# Editing a minibinder against a bacterial abasic site processing protein

The target is a bacterial abasic site processing protein, or possibly one domain of it.

Target sequence: MCCSFNFQGRNVRPSDETLVIAAGRQGVQMRFGFRLADGRLVINARSETALEKTLFRESLLCRRIAIPADCFHDWDRDKVKYTFTRPDGRQMYLAGICGKSCFVILTTAANRSMAPVHDRMPLILEDINAWMEEGDGFIPMLNMRPVELARMAGIRQGSLL

Starting minibinder: QRRLDFDADELRRFYVERNGRTYLLILVYGEDGNYMLVAYLADDNGDYDEVAFSEFDASELTRETIERIARELLQ

Predicted starting complex, target first:
């Protein structure tokens, strides 16, 4: 589960606001996570099934966004934290969907660069214009394998406690 | 999914102090039907870094369960 990413040197956590790129290529501040009526905070949606889920279907059909990120983080089974970046050091754009003022990150199966750490990864966009364009062009993108990432090992859980 | 046994948000996003450090804990829900309690530690610049997490299943989420997992997560 992708629980945080960095944008412009700041860690964006669930419930934090960050800049996203919405329809018309507008920069908009939105909150990370859908708060459900029963109190649950949902931060990810699986790209494989989002069209079939009532919670995500309309947002995916009508309100696709791109989330700029410098890196994201995830933990392996040994509780070692890894940071993932593009190999060229350029900003990533994570695929997302939004409500009025909140968003979730779409996830997909891990590629070879991610699989040693976790079996899921963010869906990473190479063409944000195509992702946000009206019509069905986004559907094949839900199944695209993300770019291979550079990973750097960081702390083990408990080492800074 | 099952309802929480309390309506207050006070244990979904809360602060814990331990050994002179302040942690922010955030409860999130996964599509696999599990919860994750994530701990963030404030740095000197006022940013928070994710430093620990615990995944757990609960058929009914209670204050006692969240408080126990938080204590175990932070020692």
């Amino acid at each position: 589960m992708c629980c945080s990413f960095n944008f412009q040197g700041r860690n964006v956590r669930p419930s934090d606001e960050t800049l996203v790129i919405a329809a018309g290529r507008q920069g908009v501040q939105m909150r990370f996570g859908f708060r459900l009526a029963d109190g649950r905070l949902v931060i990810n949606a699986r790209s494989e099934t989002a069209l079939e889920k009532t919670l995500f279907r309309e947002s995916l059909l009508c309100r696709r966004i791109a989330i700029p990120a410098d890196c994201f983080h995830d933990w392996d089974r040994d509780k070692v934290k890894y940071t993932f970046t593009r190999p060229d050091g350029r900003q990533m754009y994570l695929a997302g969907i939004c409500g009025k003022s909140c968003f979730v990150i779409l996830t997909t199966a891990a590629n070879r660069s991610m699989a040693p750490v976790h079996d899921r990864m963010p869906l990473i966009l190479e063409d944000i214009n195509a992702w946000m364009e009206e019509g069905d062009g986004f559907i094949p993108m839900l199944n695209m394998r993300p770019v291979e990432l550079a990973r750097m090992a960081g702390i083990r859980q408990g080492s800074l406690l | 999914q099952r309802r929480l046994d309390f309506d207050a948000d006070e244990l979904r996003r809360f602060y814990v102090e331990r050994n002179g450090r302040t942690y922010l804990l955030i409860l999130v829900y996964g599509e696999d039907g599990n919860y994750m309690l994530v701990a963030y530690l404030a740095d000197d610049n006022g940013d928070y870094d994710e430093v620990a997490f615990s995944e757990f299943d609960a058929s009914e989420l209670t204050r006692e369960t969240i408080e126990r997992i938080a204590r175990e997560l932070l020692q």

All structures and binding outcomes here are computed, with nothing measured at the bench.

## The binder's loops and strands

The first variant changes binder Arg12 to Ala, Met36 to Val and Phe53 to Asn, and ranks lower than the start. The original side chains lie against target Gly39, Met1 and Cys3, and Trp75 and Lys79, respectively. All the replacements are smaller and may cover less surface, but the modelled complex is too uncertain to tell. The start remains the working design.

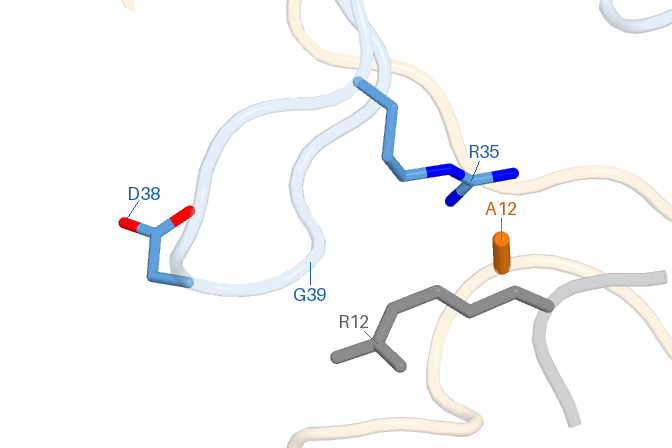
Arg12 to Ala near target Arg35, Asp38 and Gly39, with the old side chain gray, the new one orange and target residues blue. Dashes in these pictures mark polar contacts in a single prediction; a bond that most other predictions lack is treated as absent in the text.

Changing binder Arg2 to Gln, Leu27 to Met, Ala52 to Val and Leu74 to Val is far inferior by the score. Ala52 rests against target Gln157, while the leucines only graze target Leu41 and Leu161. No reliable binding position emerges, and these light contacts do not explain so large a drop.

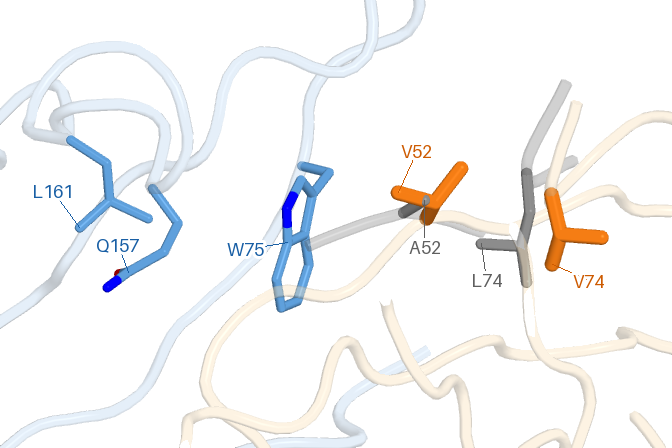
Ala52 to Val and Leu74 to Val, with target Trp75, Gln157 and Leu161.

With binder Arg2 to Leu, Leu4 to Lys and Val28 to Met, predicted binding is much worse. Of the three, only Val28 has steady contacts, nestling among target Met1, Pro14 and Ile43. Longer methionine may crowd this nonpolar patch, though the variant cannot be placed with confidence.

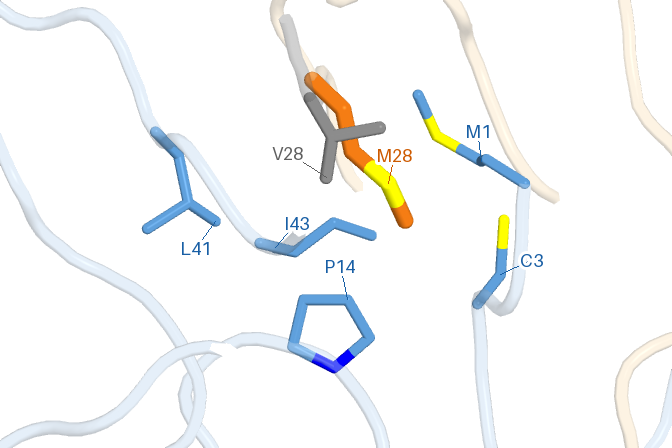
Val28 to Met among target Met1, Pro14 and Ile43.

A variant combining Tyr23 to Leu, Glu31 to Gln and Phe53 to Tyr ranks far lower. In the working design, Tyr23 touches target Leu161, Phe53 lies on target Trp75, and Glu31 forms a salt bridge with target Arg46. Neutral glutamine cannot keep that charge pairing, one possible cost in a complex that is no longer well defined.

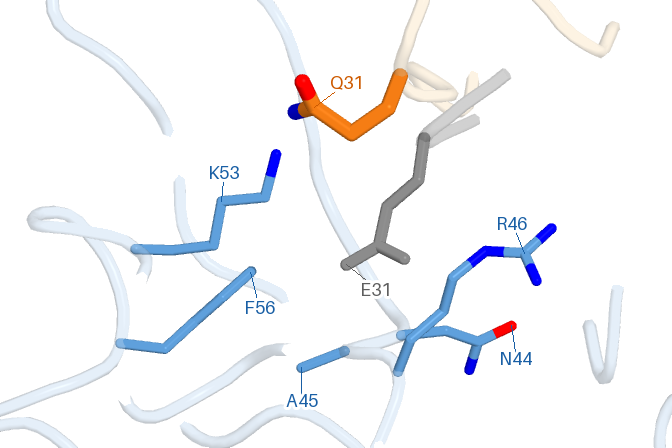
Glu31 to Gln, overlaid on the earlier pose, near target Arg46 and Lys53.

The single binder edit Val51 to Ile is predicted to bind worse. Val51, on the fourth strand, sits against target Ile155. Adding just one carbon leaves the binder's placement uncertain, which suggests little spare room.

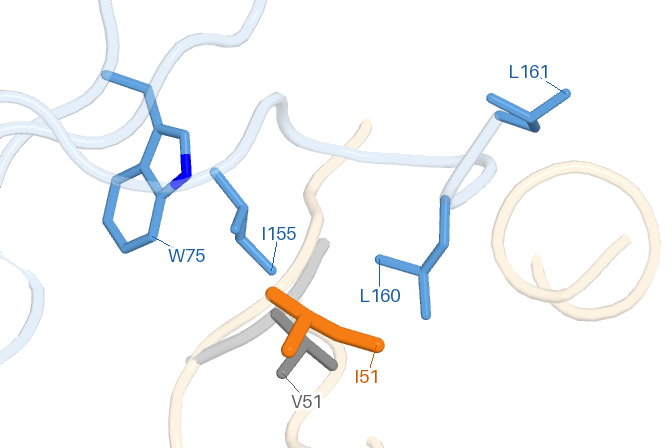
Val51 to Ile beside target Trp75 and Ile155.

## Around target Gly39 and Arg46

Binder Arg12 to Asn ranks higher and becomes the working design. Both residues hydrogen-bond to the backbone of target Gly39, but arginine also brings its positive charge close to target Arg35. Asparagine probably helps by keeping the bond without the repulsion. Binder Tyr35 also gains contact with target Arg40.

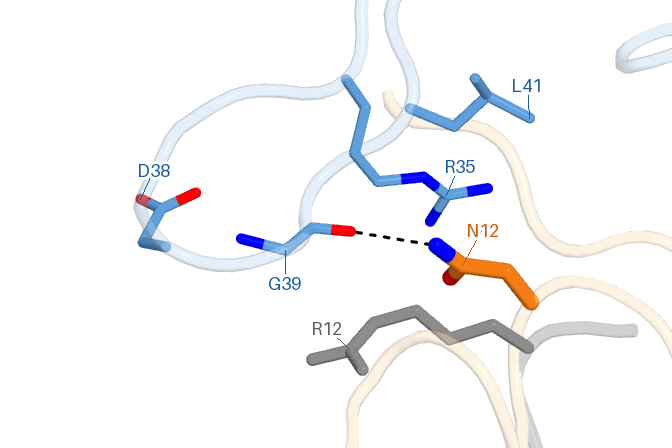
Arg12 to Asn near target Arg35 and Gly39.

Together, binder Ala8 to Thr, Leu27 to Ile, Val38 to Ile and Leu74 to Ile are inferior by the score. Position 8 loses a faint touch on target Asp38, while the isoleucines keep the existing contacts with target Leu41, Cys3 and Leu161. The contacts offer no clear cause.

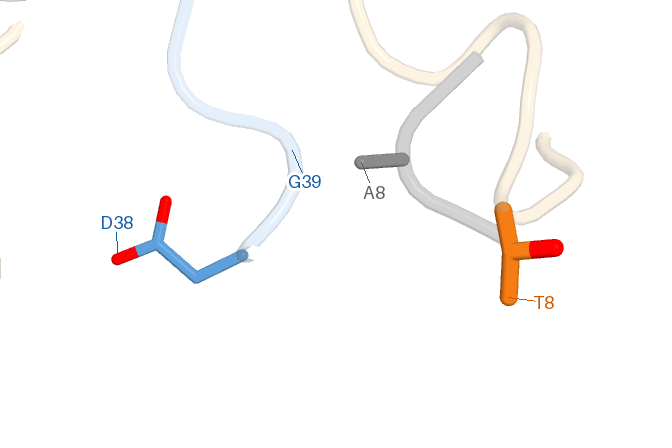
Ala8 to Thr beside target Asp38 and Gly39.

The variant with Ala8 to Asp, Arg21 to Phe, Glu31 to Leu and Ala52 to Arg ranks lower. Leu31 trades the salt bridge and hydrogen bond to target Arg46 for nonpolar contact with target Val42 and Phe56. Phe21 meets target Leu161, and Arg52 bonds to the backbone of target Gly158. The binder also shifts, and its Glu50 loses hydrogen bonds to target Ser4 and Trp75. The new contacts apparently fail to repay the polar ones lost.

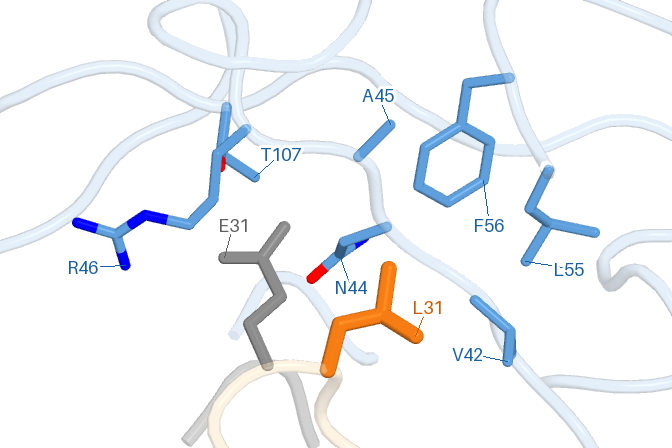
Glu31 to Leu among target Val42, Arg46 and Phe56.

Editing binder Asn12 to Asp, Asp32 to Pro and Asp47 to Tyr gives much worse predicted binding. Tyrosine cannot reproduce the salt bridge from Asp47 to target Arg10, and proline may distort the loop carrying binder Glu31. Without a dependable structure, neither explanation can be checked.

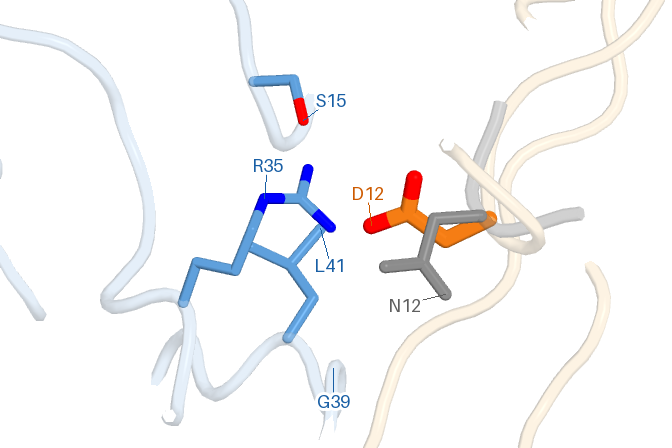
Asn12 to Asp, overlaid on the earlier pose, near target Arg35 and Gly39.

## Target Arg13, Pro14 and the flanking surfaces

Binder Gly30 to Met, Tyr40 to Phe and Tyr48 to Trp are jointly superior by the score, and all are carried forward. Met30 lays a side chain against target Met1, which glycine hardly reaches. Phe40 gives up a hydrogen bond to the backbone of target Cys3 but contacts target Ser4 and Pro14 as well as Arg13. Trp48 keeps an aromatic face on that arginine, and binder Glu31 gains a salt bridge to target Lys53. Fuller packing is a plausible reason, though no edit is isolated.

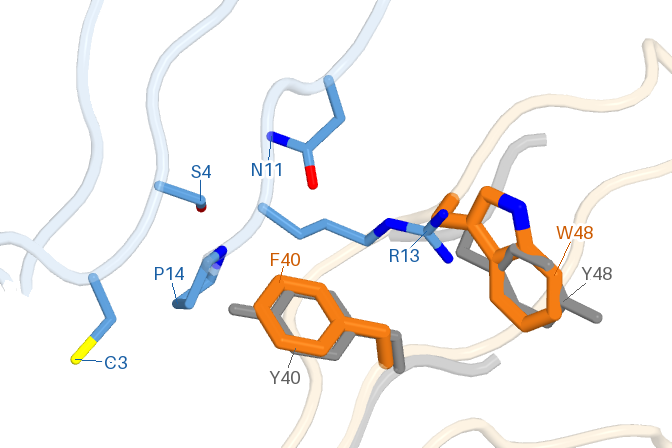
Tyr40 to Phe and Tyr48 to Trp, with target Ser4, Arg13 and Pro14.

With binder Tyr35 to Gln, Phe40 to Trp and Leu74 to Tyr, the design ranks far lower. Glutamine removes the ring resting on target Arg40, and tryptophan may be too bulky beside target Ser4 and Pro14. The variant's own contacts cannot be read reliably.

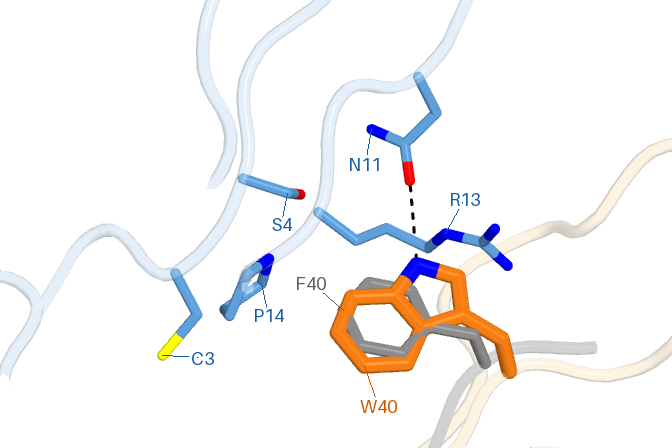
Phe40 to Trp near target Ser4, Arg13 and Pro14.

Binder Leu11 to Tyr leaves the ranking about the same and is not kept. Neither side chain at this loop position holds a lasting target contact, although the backbone of binder Gly46 gains a hydrogen bond to target Arg10.

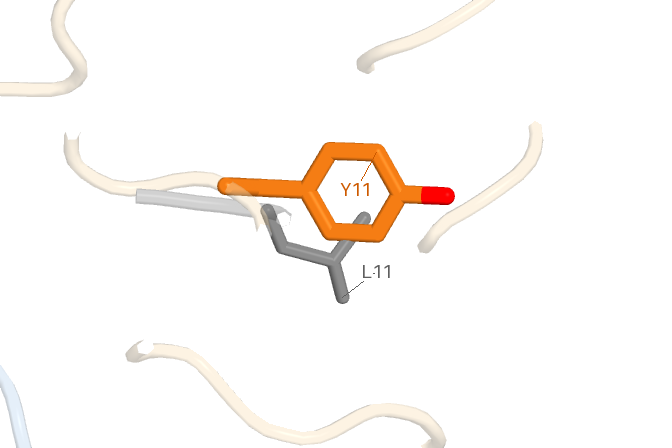
Leu11 to Tyr, with no target residue near enough to draw.

Changing binder Leu24 to Glu, Tyr29 to Phe and Leu74 to Phe improves predicted binding, giving a new working design. Glu24 turns simple contact with target Arg13 into a salt bridge, and Phe74, on the helix, settles against target Leu161, which leucine only brushes. Phe29 retains contact with target Arg40 and Val42 and the backbone pairing with target Leu41, so the hydroxyl seems dispensable. Charge matching and added nonpolar contact may both contribute.

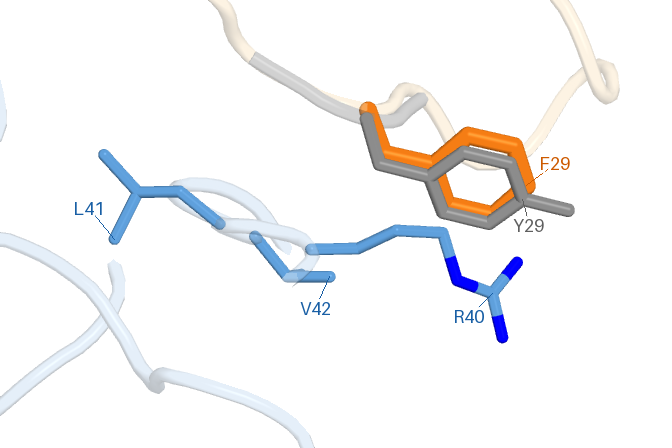
Tyr29 to Phe alongside target Arg40, Leu41 and Val42.

Binder Arg21 to Lys is roughly level by the score, so arginine stays. Lysine loses the hydrogen bond to the backbone of target Leu160 and merely skims that residue, suggesting that the bond contributes little.

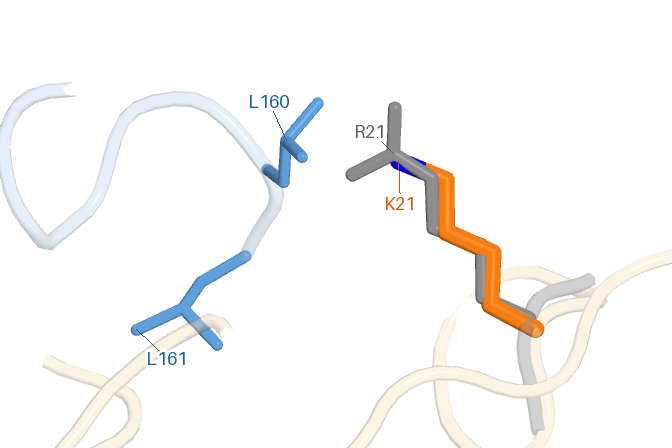
Arg21 to Lys near target Leu160 and Leu161.

A variant carrying Ile26 to Lys, Leu27 to Tyr, Glu31 to Leu and Leu41 to Asp is predicted to bind much worse. Its position on the target is unresolved, but the old contacts suggest several mismatches. Lys26 would put positive charge beside target Arg13, Leu31 cannot pair with target Lys53, and Asp41 would set a charge against nonpolar target Leu160.

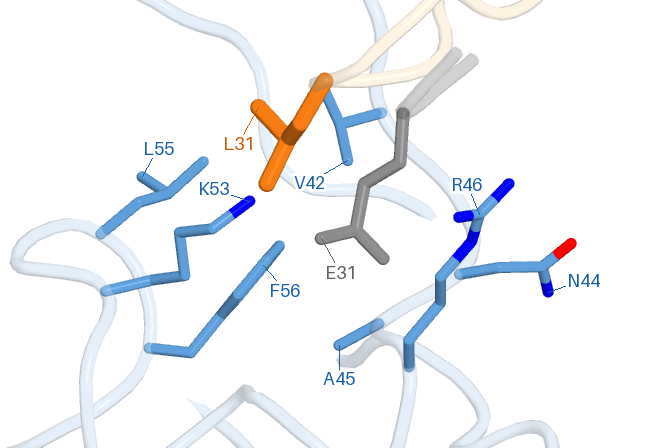
Glu31 to Leu, overlaid on the earlier pose, near target Arg46, Lys53 and Phe56.

Combining binder Ala8 to Leu, Leu11 to Tyr, Ile26 to Ser and Ala52 to Gly ranks higher, and all four edits are kept. Leu8 reaches target Gly39 and Arg40, where alanine has no stable contact, while Tyr11 still finds no partner. Ser26 keeps target Pro14 but loses target Arg13, and Gly52 retains only slight contacts. Elsewhere, binder Asp9, Arg13 and Val28 gain contacts with target Gly39, Pro14 and Leu41, respectively, while binder Asn12 and Tyr23 lose their hydrogen bonds to the target backbone. The gains presumably outweigh the losses, but no single edit can be credited.

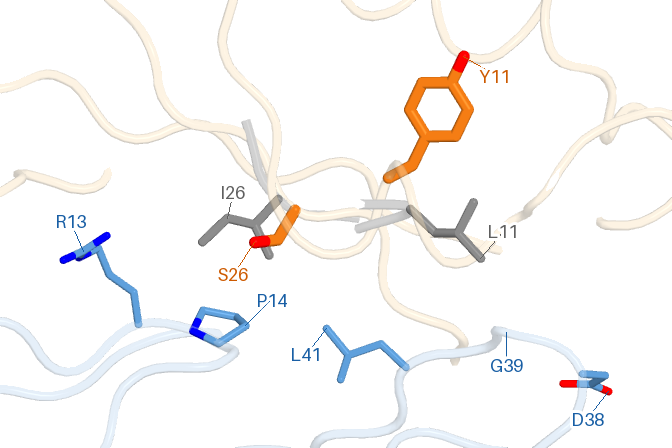
Ile26 to Ser and Leu11 to Tyr, with target Arg13, Pro14 and Gly39.

## The whole interface

This working design is the best overall, ranking far higher than the start, with a confidently predicted interface.

Final minibinder: QRRLDFDLDEYNRFYVERNGRTYELSLVFMEDGNYMLVAFLADDNGDWDEVGFSEFDASELTRETIERIARELFQ

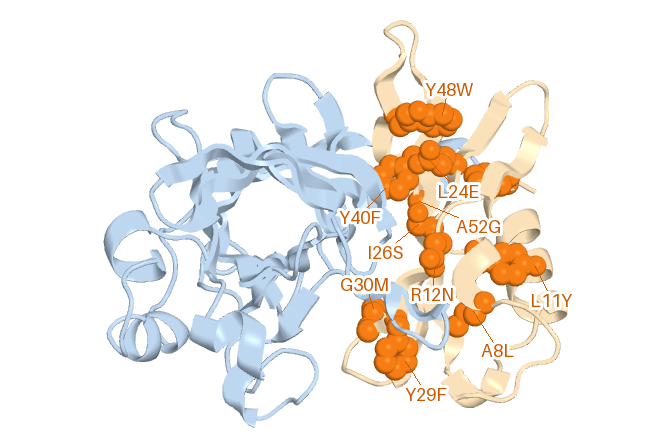
The final complex, with the target pale blue, the binder pale orange and side chains that differ from the start as orange spheres.

The predictions favor nonpolar cover over the target's N-terminal region: binder Met30 and Met36 on target Met1, Val38 on target Cys3, and Val28 and Phe40 on target Pro14. Binder Leu8, Phe29 and Tyr35 lie along target Arg40, while the rings of binder Trp48, Phe53 and Phe74 meet target Arg13, Trp75 and Leu161.

They also favor suiting the target's positive charges, with glutamate at binder positions 24 and 31 facing target Arg13 and Lys53, and neutral asparagine rather than arginine at position 12. Binder Glu50 supplies hydrogen bonds to target Ser4 and Trp75. Only the Asn12 gain comes from a lone edit, so the other preferences are less certain.

The predictions disfavor isoleucine at binder position 51. They also go against every variant that removes Glu31 or Phe53, or places methionine at 28 or tryptophan at 40, although each of those edits comes bundled with others.